Q: The target is a DNA-binding protein from Bacillales: MEYEVVYMKADYEPWWMFEDWEKMVQVRKHFETAEEAKGYLGELKNEFSAKYNYAEERNDCFFAYWSDCERMFCEGCDEDLQIFHGIISLVNGKPASITLINNSNI

The starting minibinder has 87 residues: QRKPRKKELAKEIEAKMQFLVRKASKRGPLKNSSAFRELEAGYREFEDQFESGDEENDGFFLILAAILMALISALFAFLKKKKKRKR

A model of the two together, with the target as the first chain:
């Protein structure tokens, strides 16, 4: 089993995973155990909850954090767009919950 | 109508989705609408079908794409109606 936790910074929430999402990745860490991945995911969520005003999540594997004041001009859309700090947890390269995997007793 | 390759159709749908998602981040009524929630669920299913690479289900993939394009068009029309103001 390969576990990953990804931090991405984009003008869309991480659960859309548009084709360019891997280009938006800032940090990608690999773990051999769900326990290690869970620990890192928890650290990121704690840090981002303290830094940003809003949070939203999907499927227990996509987490978005943002504040209204953080925006970036998009030349292709002629608009200032909301910046999202996104976290994705992956199992074997696919988005999946790592908190529902109880590897400490199995 | 022309039937683009699955890859080109997926890219067209993705581009339209990206535009709508960016607009929704600024518009609470759109983001909270039932139509937008249906679009979110439908897009995830569309991506799953595309990524599976199962060419024997091309008919289902094309039907799903048509449904998404219809939802996208309806939401674009909703956005245009919101911009049409009495001035």
């Amino acid at each position: 089993m390969e576990y990953e936790v990804v931090y991405m910074k984009a003008d869309y929430e991480p659960w859309w995973m548009f084709e360019d999402w891997e280009k938006m990745v800032q940090v990608r860490k690999h773990f051999e155990t769900a326990e290690e991945a869970k620990g890192y995911l928890g650290e990121l969520k704690n840090e981002f909850s303290a830094k940003y005003n809003y949070a939203e999540e999907r499927n227990d594997c996509f987490f978005a954090y943002w504040s209204d004041c953080e925006r970036m001009f998009c030349e292709g859309c002629d608009e200032d767009l909301q910046i999202f700090h996104g976290i994705i947890s992956l199992v074997n390269g696919k988005p999946a919950s790592i908190t529902l995997i109880n590897n400490s007793n199995i | 109508q022309r039937k683009p390759r699955k890859k080109e159709l997926a890219k067209e749908i993705e581009a339209k989705m990206q535009f709508l998602v960016r607009k929704a981040s600024k518009r609470g009524p759109l983001k909270n609408s039932s139509a937008f929630r249906e679009l979110e669920a439908g897009y995830r299913e569309f991506e799953d079908q595309f990524e599976s690479g199962d060419e024997e289900n091309d008919g289902f993939f094309l039907i799903l794409a048509a449904i998404l394009m219809a939802l996208i068009s309806a939401l674009f029309a909703f956005l245009k109606k919101k911009k049409k103001r009495k001035r």

Where do they meet?

A: The binder's first two helices gather around target Trp16 and Phe18. Binder Arg22, Lys23, Lys26 and Lys31 pair with acidic target residues, including Asp11, Glu13 and Glu79. All structures and binding changes here are computed predictions, not observations.

Q: Each round edits the best design so far, the parent sequence. What do E40H and Y43R do?

A: The variant ranks worse. Both new side chains hydrogen-bond to the target backbone, but binder Glu40's salt bridge to target Arg58 becomes a hydrogen bond, and Tyr43's ring no longer lies against target Trp16 and Phe18. The new bonds apparently fail to compensate.

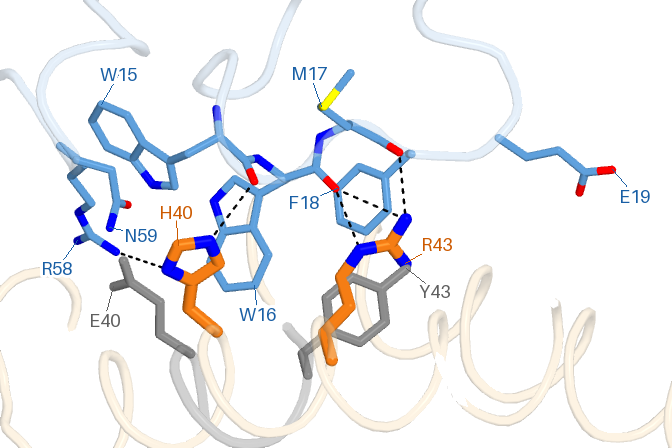
E40H and Y43R near target Trp16, Phe18 and Arg58, with old side chains gray, new ones orange and target residues blue. Each close-up shows one of several predicted models, with close polar atoms joined by dashes; only those that persist from model to model count as bonds in the text.

Q: What about E14Q, R22Q and F36Q?

A: They are expected to hurt greatly, and no reliable pose emerges. Removing the charge that pairs with target Asp11 and a ring that meets target Trp16 could both contribute.

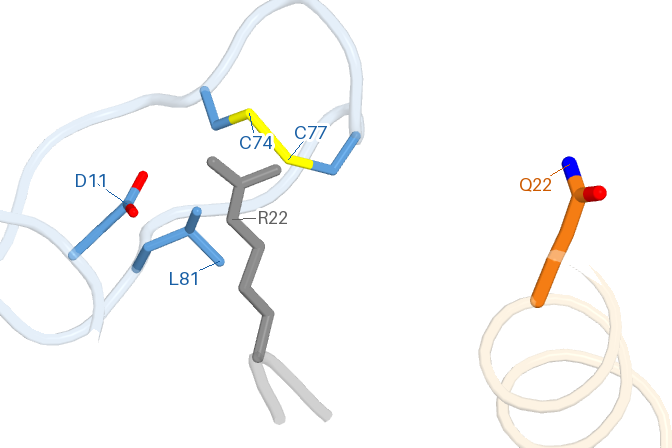
R22Q overlaid on the parent pose, near target Asp11 and Leu81.

Q: And R22K, S25G and K31R?

A: This variant outperforms in silico and becomes the parent sequence. Binder Lys22 and Arg31 preserve salt bridges to target Asp11 and Glu13, while Gly25 gives up contact with target Phe84. The pose shifts, bringing binder Phe19 and Lys23 against target Cys77. Glycine's flexibility may let the loop resettle, though no edit is isolated.

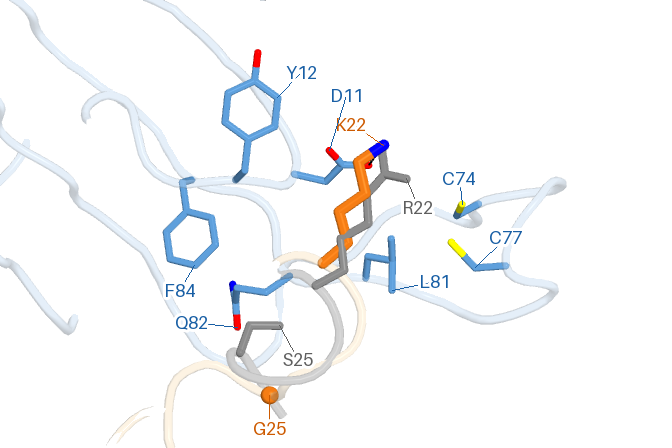
R22K and S25G near target Asp11, Leu81 and Phe84.

Q: How do K26P, D54S and K80E fare?

A: Their predicted effect is positive, and all three carry forward. Binder Pro26 gives up lysine's salt bridges to target Glu13 and Glu56 and rests against target Trp66, Gln82 and Phe84. Binder Arg27 also reaches that tryptophan. Proline may suit this aromatic patch while stiffening the loop, although the other edits, which make no stable target contact, could contribute.

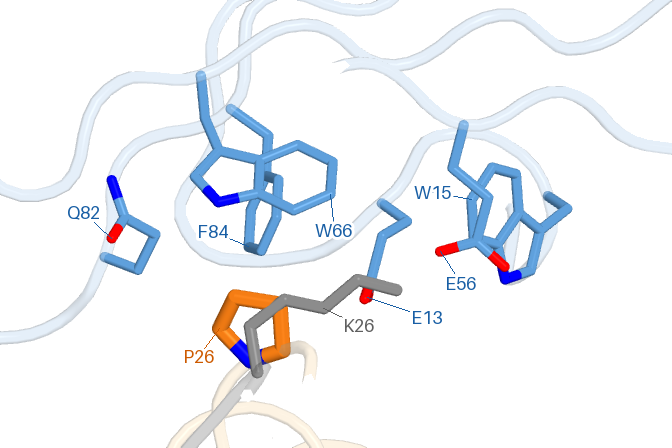
K26P near target Trp66, Gln82 and Phe84.

Q: What follows from V21L, K22M and R31K?

A: The design ranks far worse and cannot be placed with confidence. Methionine cannot keep the salt bridge to target Asp11, and leucine may crowd the spot where binder Val21 meets target Trp16 and Phe18.

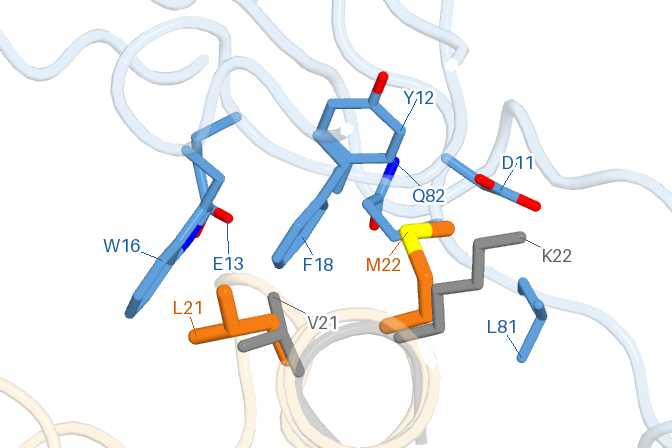
K22M and V21L overlaid on the parent pose, near target Asp11, Trp16 and Phe18.

Q: What about K11I, E14M and E47Q?

A: This is expected to be a weaker binder. Binder Glu14 lies against target Phe18 and Glu19, hydrogen-bonding to the latter's backbone, whereas methionine only grazes them. That bond may outweigh the repulsion between the two glutamates. The other edited positions had little contact to lose.

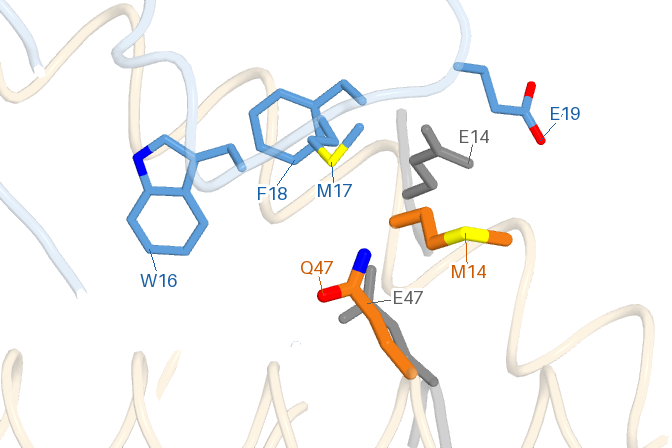
E14M and E47Q near target Trp16, Phe18 and Glu19.

Q: And E14T, K23R and G28P?

A: The combination underperforms in silico. Binder Thr14 keeps target Phe18 but loses the backbone bond, and Arg23 keeps the salt bridge to target Glu79 but drops a hydrogen bond to target Cys77. Binder Arg27 also leaves target Trp66, perhaps because the neighboring proline reshapes the loop.

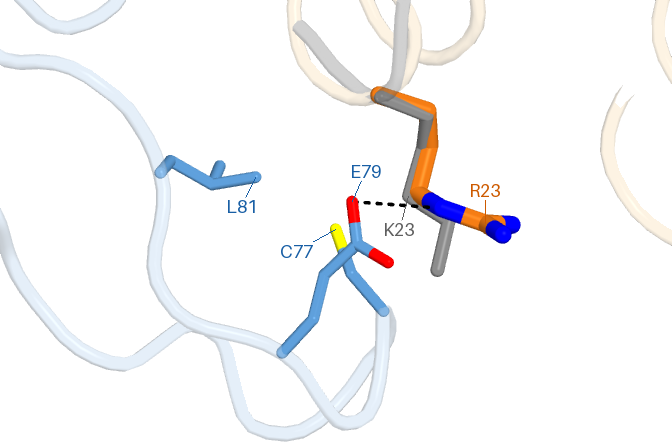
K23R near target Cys77, Glu79 and Leu81.

Q: Suppose K23R comes with E14S and R27Y?

A: The predicted effect is strongly negative. Binder Ser14 only brushes target Phe18, and Tyr27 loses arginine's packing against target Tyr54 and Trp66. Those rings may prefer arginine's flat, positively charged end to another ring.

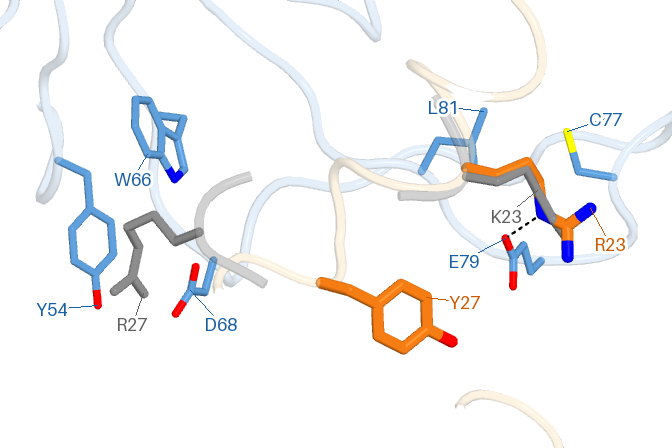
K23R and R27Y near target Tyr54, Trp66 and Glu79.

Q: What do E14S, F36Y and Y43A give?

A: A design that ranks far worse, with no dependable pose. Alanine removes a ring from target Trp16 and Phe18, serine probably falls short of the target backbone, and binder Tyr36 adds a hydroxyl that may fit poorly.

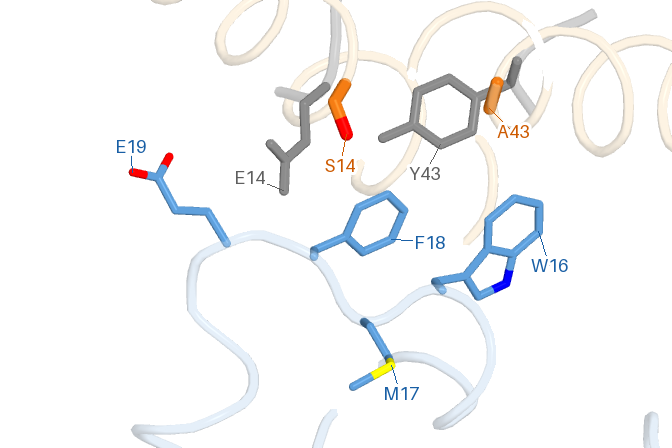
E14S and Y43A overlaid on the parent pose, near target Trp16, Phe18 and Glu19.

Q: How about Q18R and F19M?

A: They are expected to hurt considerably. Binder Arg18 turns a hydrogen bond with target Asp20 into a salt bridge, but Met19 leaves target Cys77, and binder Val21, Lys22 and Lys23 each lose some packing. One new charge pair seems a poor trade for a snug helix.

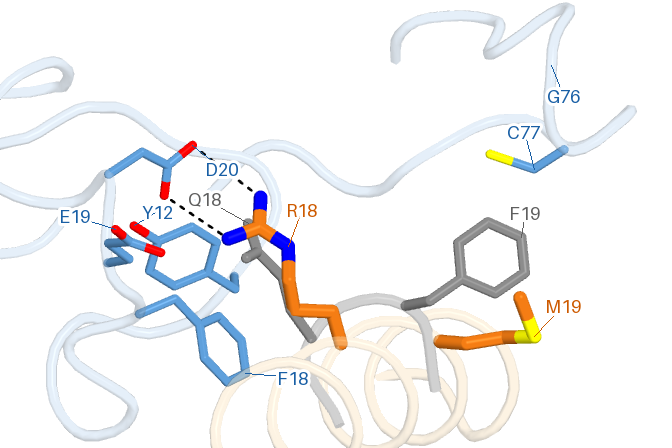
Q18R and F19M near target Phe18, Asp20 and Cys77.

Q: And E14D, V21A and E47M?

A: The variant underperforms badly in silico. Binder Ala21 still meets target Trp16 and Phe18, but Asp14 and Met47 make no lasting contact. The pose shifts, and links to target Asp20 and Glu79 are lost. Aspartate keeps glutamate's charge, so reach may be what binder position 14 needs.

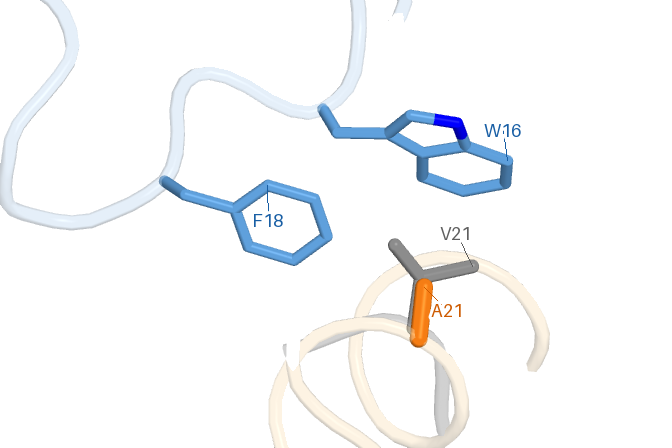
V21A near target Trp16 and Phe18, with the old binder overlaid on the new pose.

Q: What happens with A10F and K23R?

A: The pair is expected to help, and both enter the parent sequence. Binder Arg23 keeps target Cys77 and Glu79, while Phe10 has no stable target contact. Binder Lys11 gains a salt bridge to target Glu19, and Lys83 settles against target Glu79. Since K23R also appears in two poorer variants, the accompanying edits seem to matter, and neither edit earns sole credit.

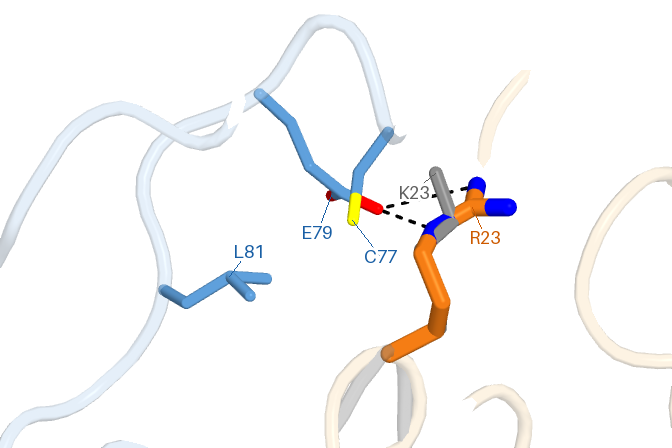
K23R beside target Cys77, Glu79 and Leu81.

Q: What about Q1S, M17V and N57I?

A: They rank worse. Only binder Val17 touches the target, still at Trp16 and Phe18, but contacts with target Glu19, Asp20 and Cys77 disappear. A shorter, branched side chain may seat the helix less well than methionine.

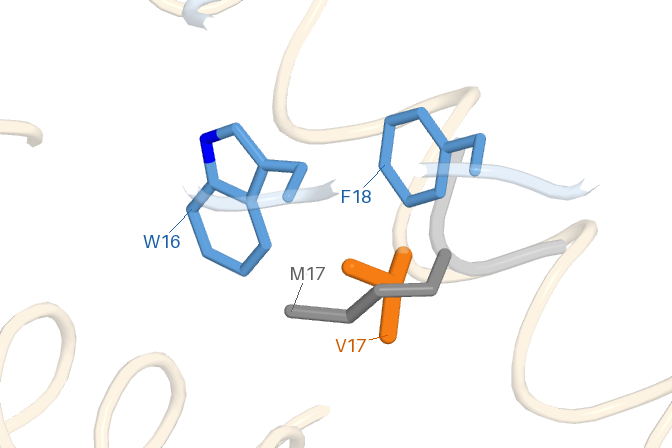
M17V near target Trp16 and Phe18.

Q: And E14S, R23Y and E40D?

A: This is expected to be a much weaker binder, and its placement is uncertain. Tyrosine cannot form the salt bridge to target Glu79, and the two shortened side chains may miss target Glu19 and Arg58.

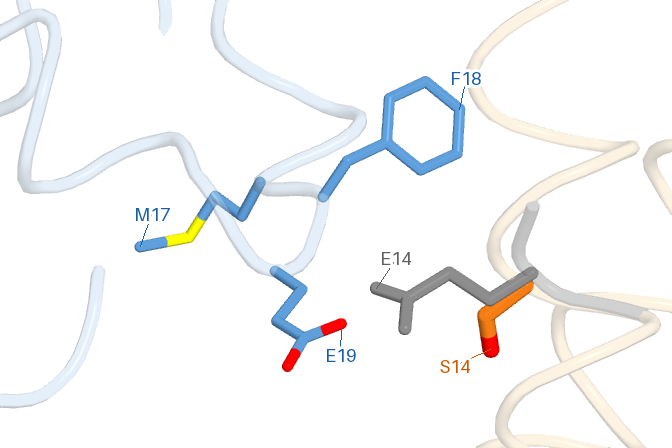
E14S overlaid on the parent pose, near target Phe18 and Glu19.

Q: How do E14Q, K22E and F36A compare?

A: They rank far worse, without a trustworthy pose. Binder Glu22 would face target Asp11 with a like charge, and alanine would strip packing from target Trp16.

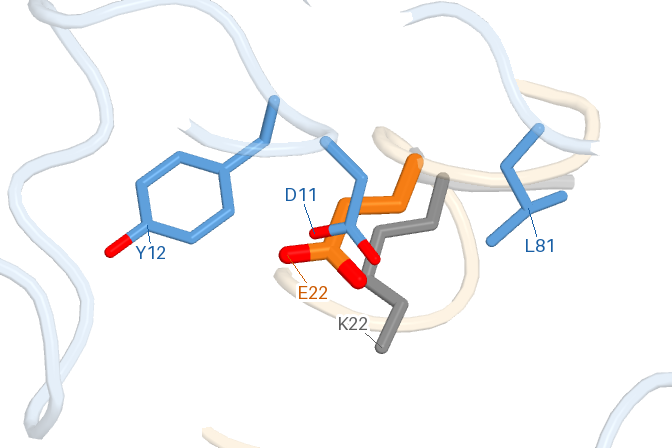
K22E overlaid on the parent pose, near target Asp11 and Leu81.

Q: What of M17Y, F36N and E40M?

A: The predicted effect is sharply negative, and the pose is unresolved. All three original side chains touch target Trp16, so changing them together plausibly dismantles its pocket. Methionine also cannot pair with target Arg58.

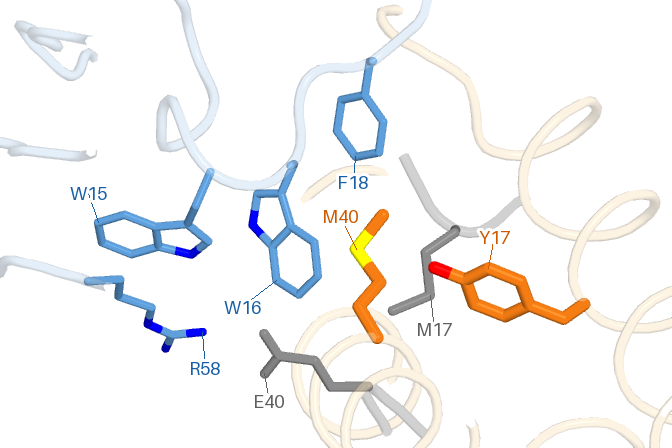
E40M and M17Y near target Trp16, Phe18 and Arg58.

Q: And A35P with R44N?

A: That pair underperforms in silico. Binder Arg44 hydrogen-bonds to the backbone of target Trp15 and leans on target Trp16, while the shorter asparagine does neither. Binder Pro35 makes no stable target contact but could disturb its helix.

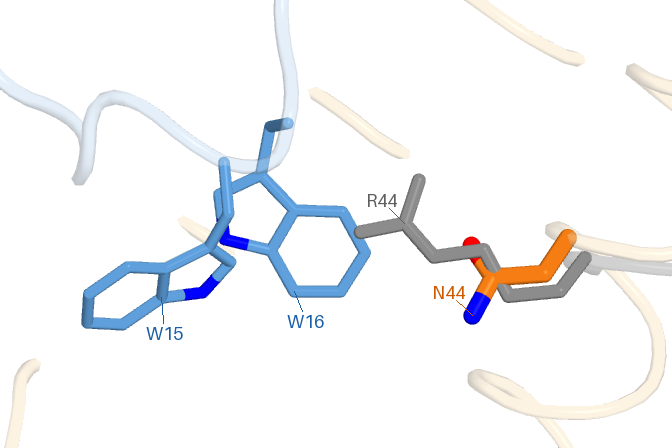
R44N near target Trp15 and Trp16.

Q: What do Q18S, E40Y and Y43F do?

A: They are expected to hurt substantially. Binder Ser18 loses the hydrogen bond to target Asp20, Tyr40 loses the salt bridge to target Arg58, and Phe43 keeps target Phe18 but leaves Trp16. Polar groups around this aromatic patch appear to matter too.

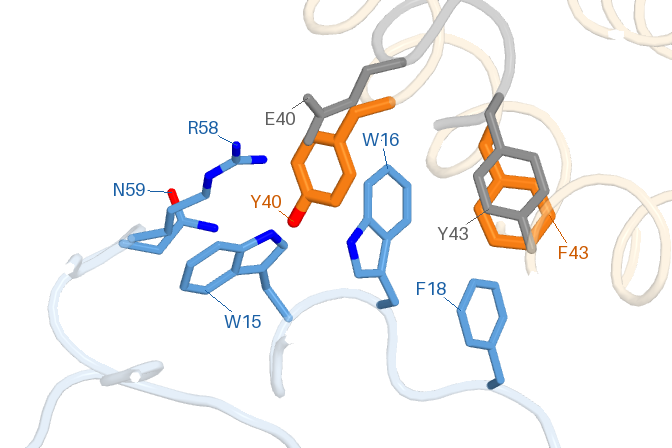
E40Y and Y43F near target Trp16, Phe18 and Arg58.

Q: How about E14D, R27V and R31L?

A: The design ranks far worse, with no convincing pose. Replacing the arginines removes the charge partner of target Glu13 and probably the packing against target Tyr54 and Trp66, while aspartate again shortens binder position 14.

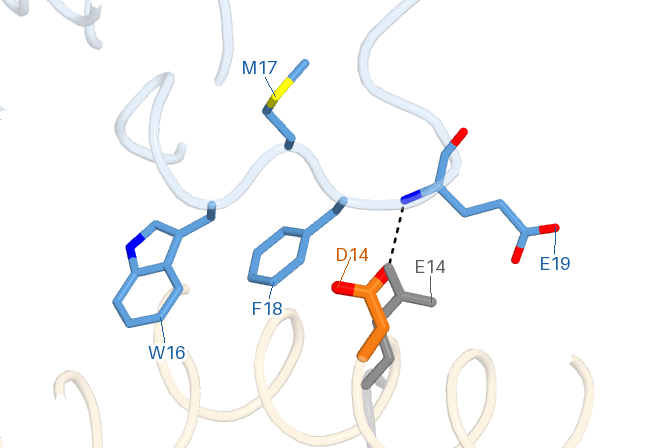
E14D near target Phe18 and Glu19.

Q: Which design is best overall?

A: The one carrying A10F, R22K, K23R, S25G, K26P, K31R, D54S and K80E. It ranks far better than the start and has a confidently predicted interface: QRKPRKKELFKEIEAKMQFLVKRAGPRGPLRNSSAFRELEAGYREFEDQFESGSEENDGFFLILAAILMALISALFAFLEKKKKRKR

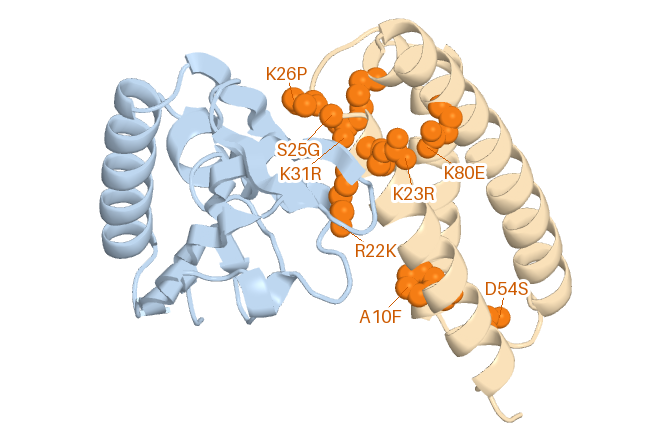
The final complex, with the target pale blue, the binder pale orange and side chains that differ from the start as orange spheres.

Q: What does this target want from a binder?

A: The predictions favor enclosing target Trp16 and Phe18 with hydrophobic and aromatic side chains, here binder Met17, Val21, Phe36 and Tyr43. Around them go long polar residues: binder Glu14 and Arg44 for the target backbone, Gln18 for target Asp20, and Glu40 for target Arg58. Positive charges at binder positions 11, 22, 23 and 31 meet target Glu19, Asp11, Glu79 and Glu13, respectively. Binder Pro26 and Arg27 cover the patch around target Trp66, and Phe19 meets target Cys77.

Because the edits come in groups, these preferences are inferences. The predictions disfavor variants that replace binder Glu14, remove rings beside target Trp16, or neutralize or reverse the charges facing target Asp11 and Glu79.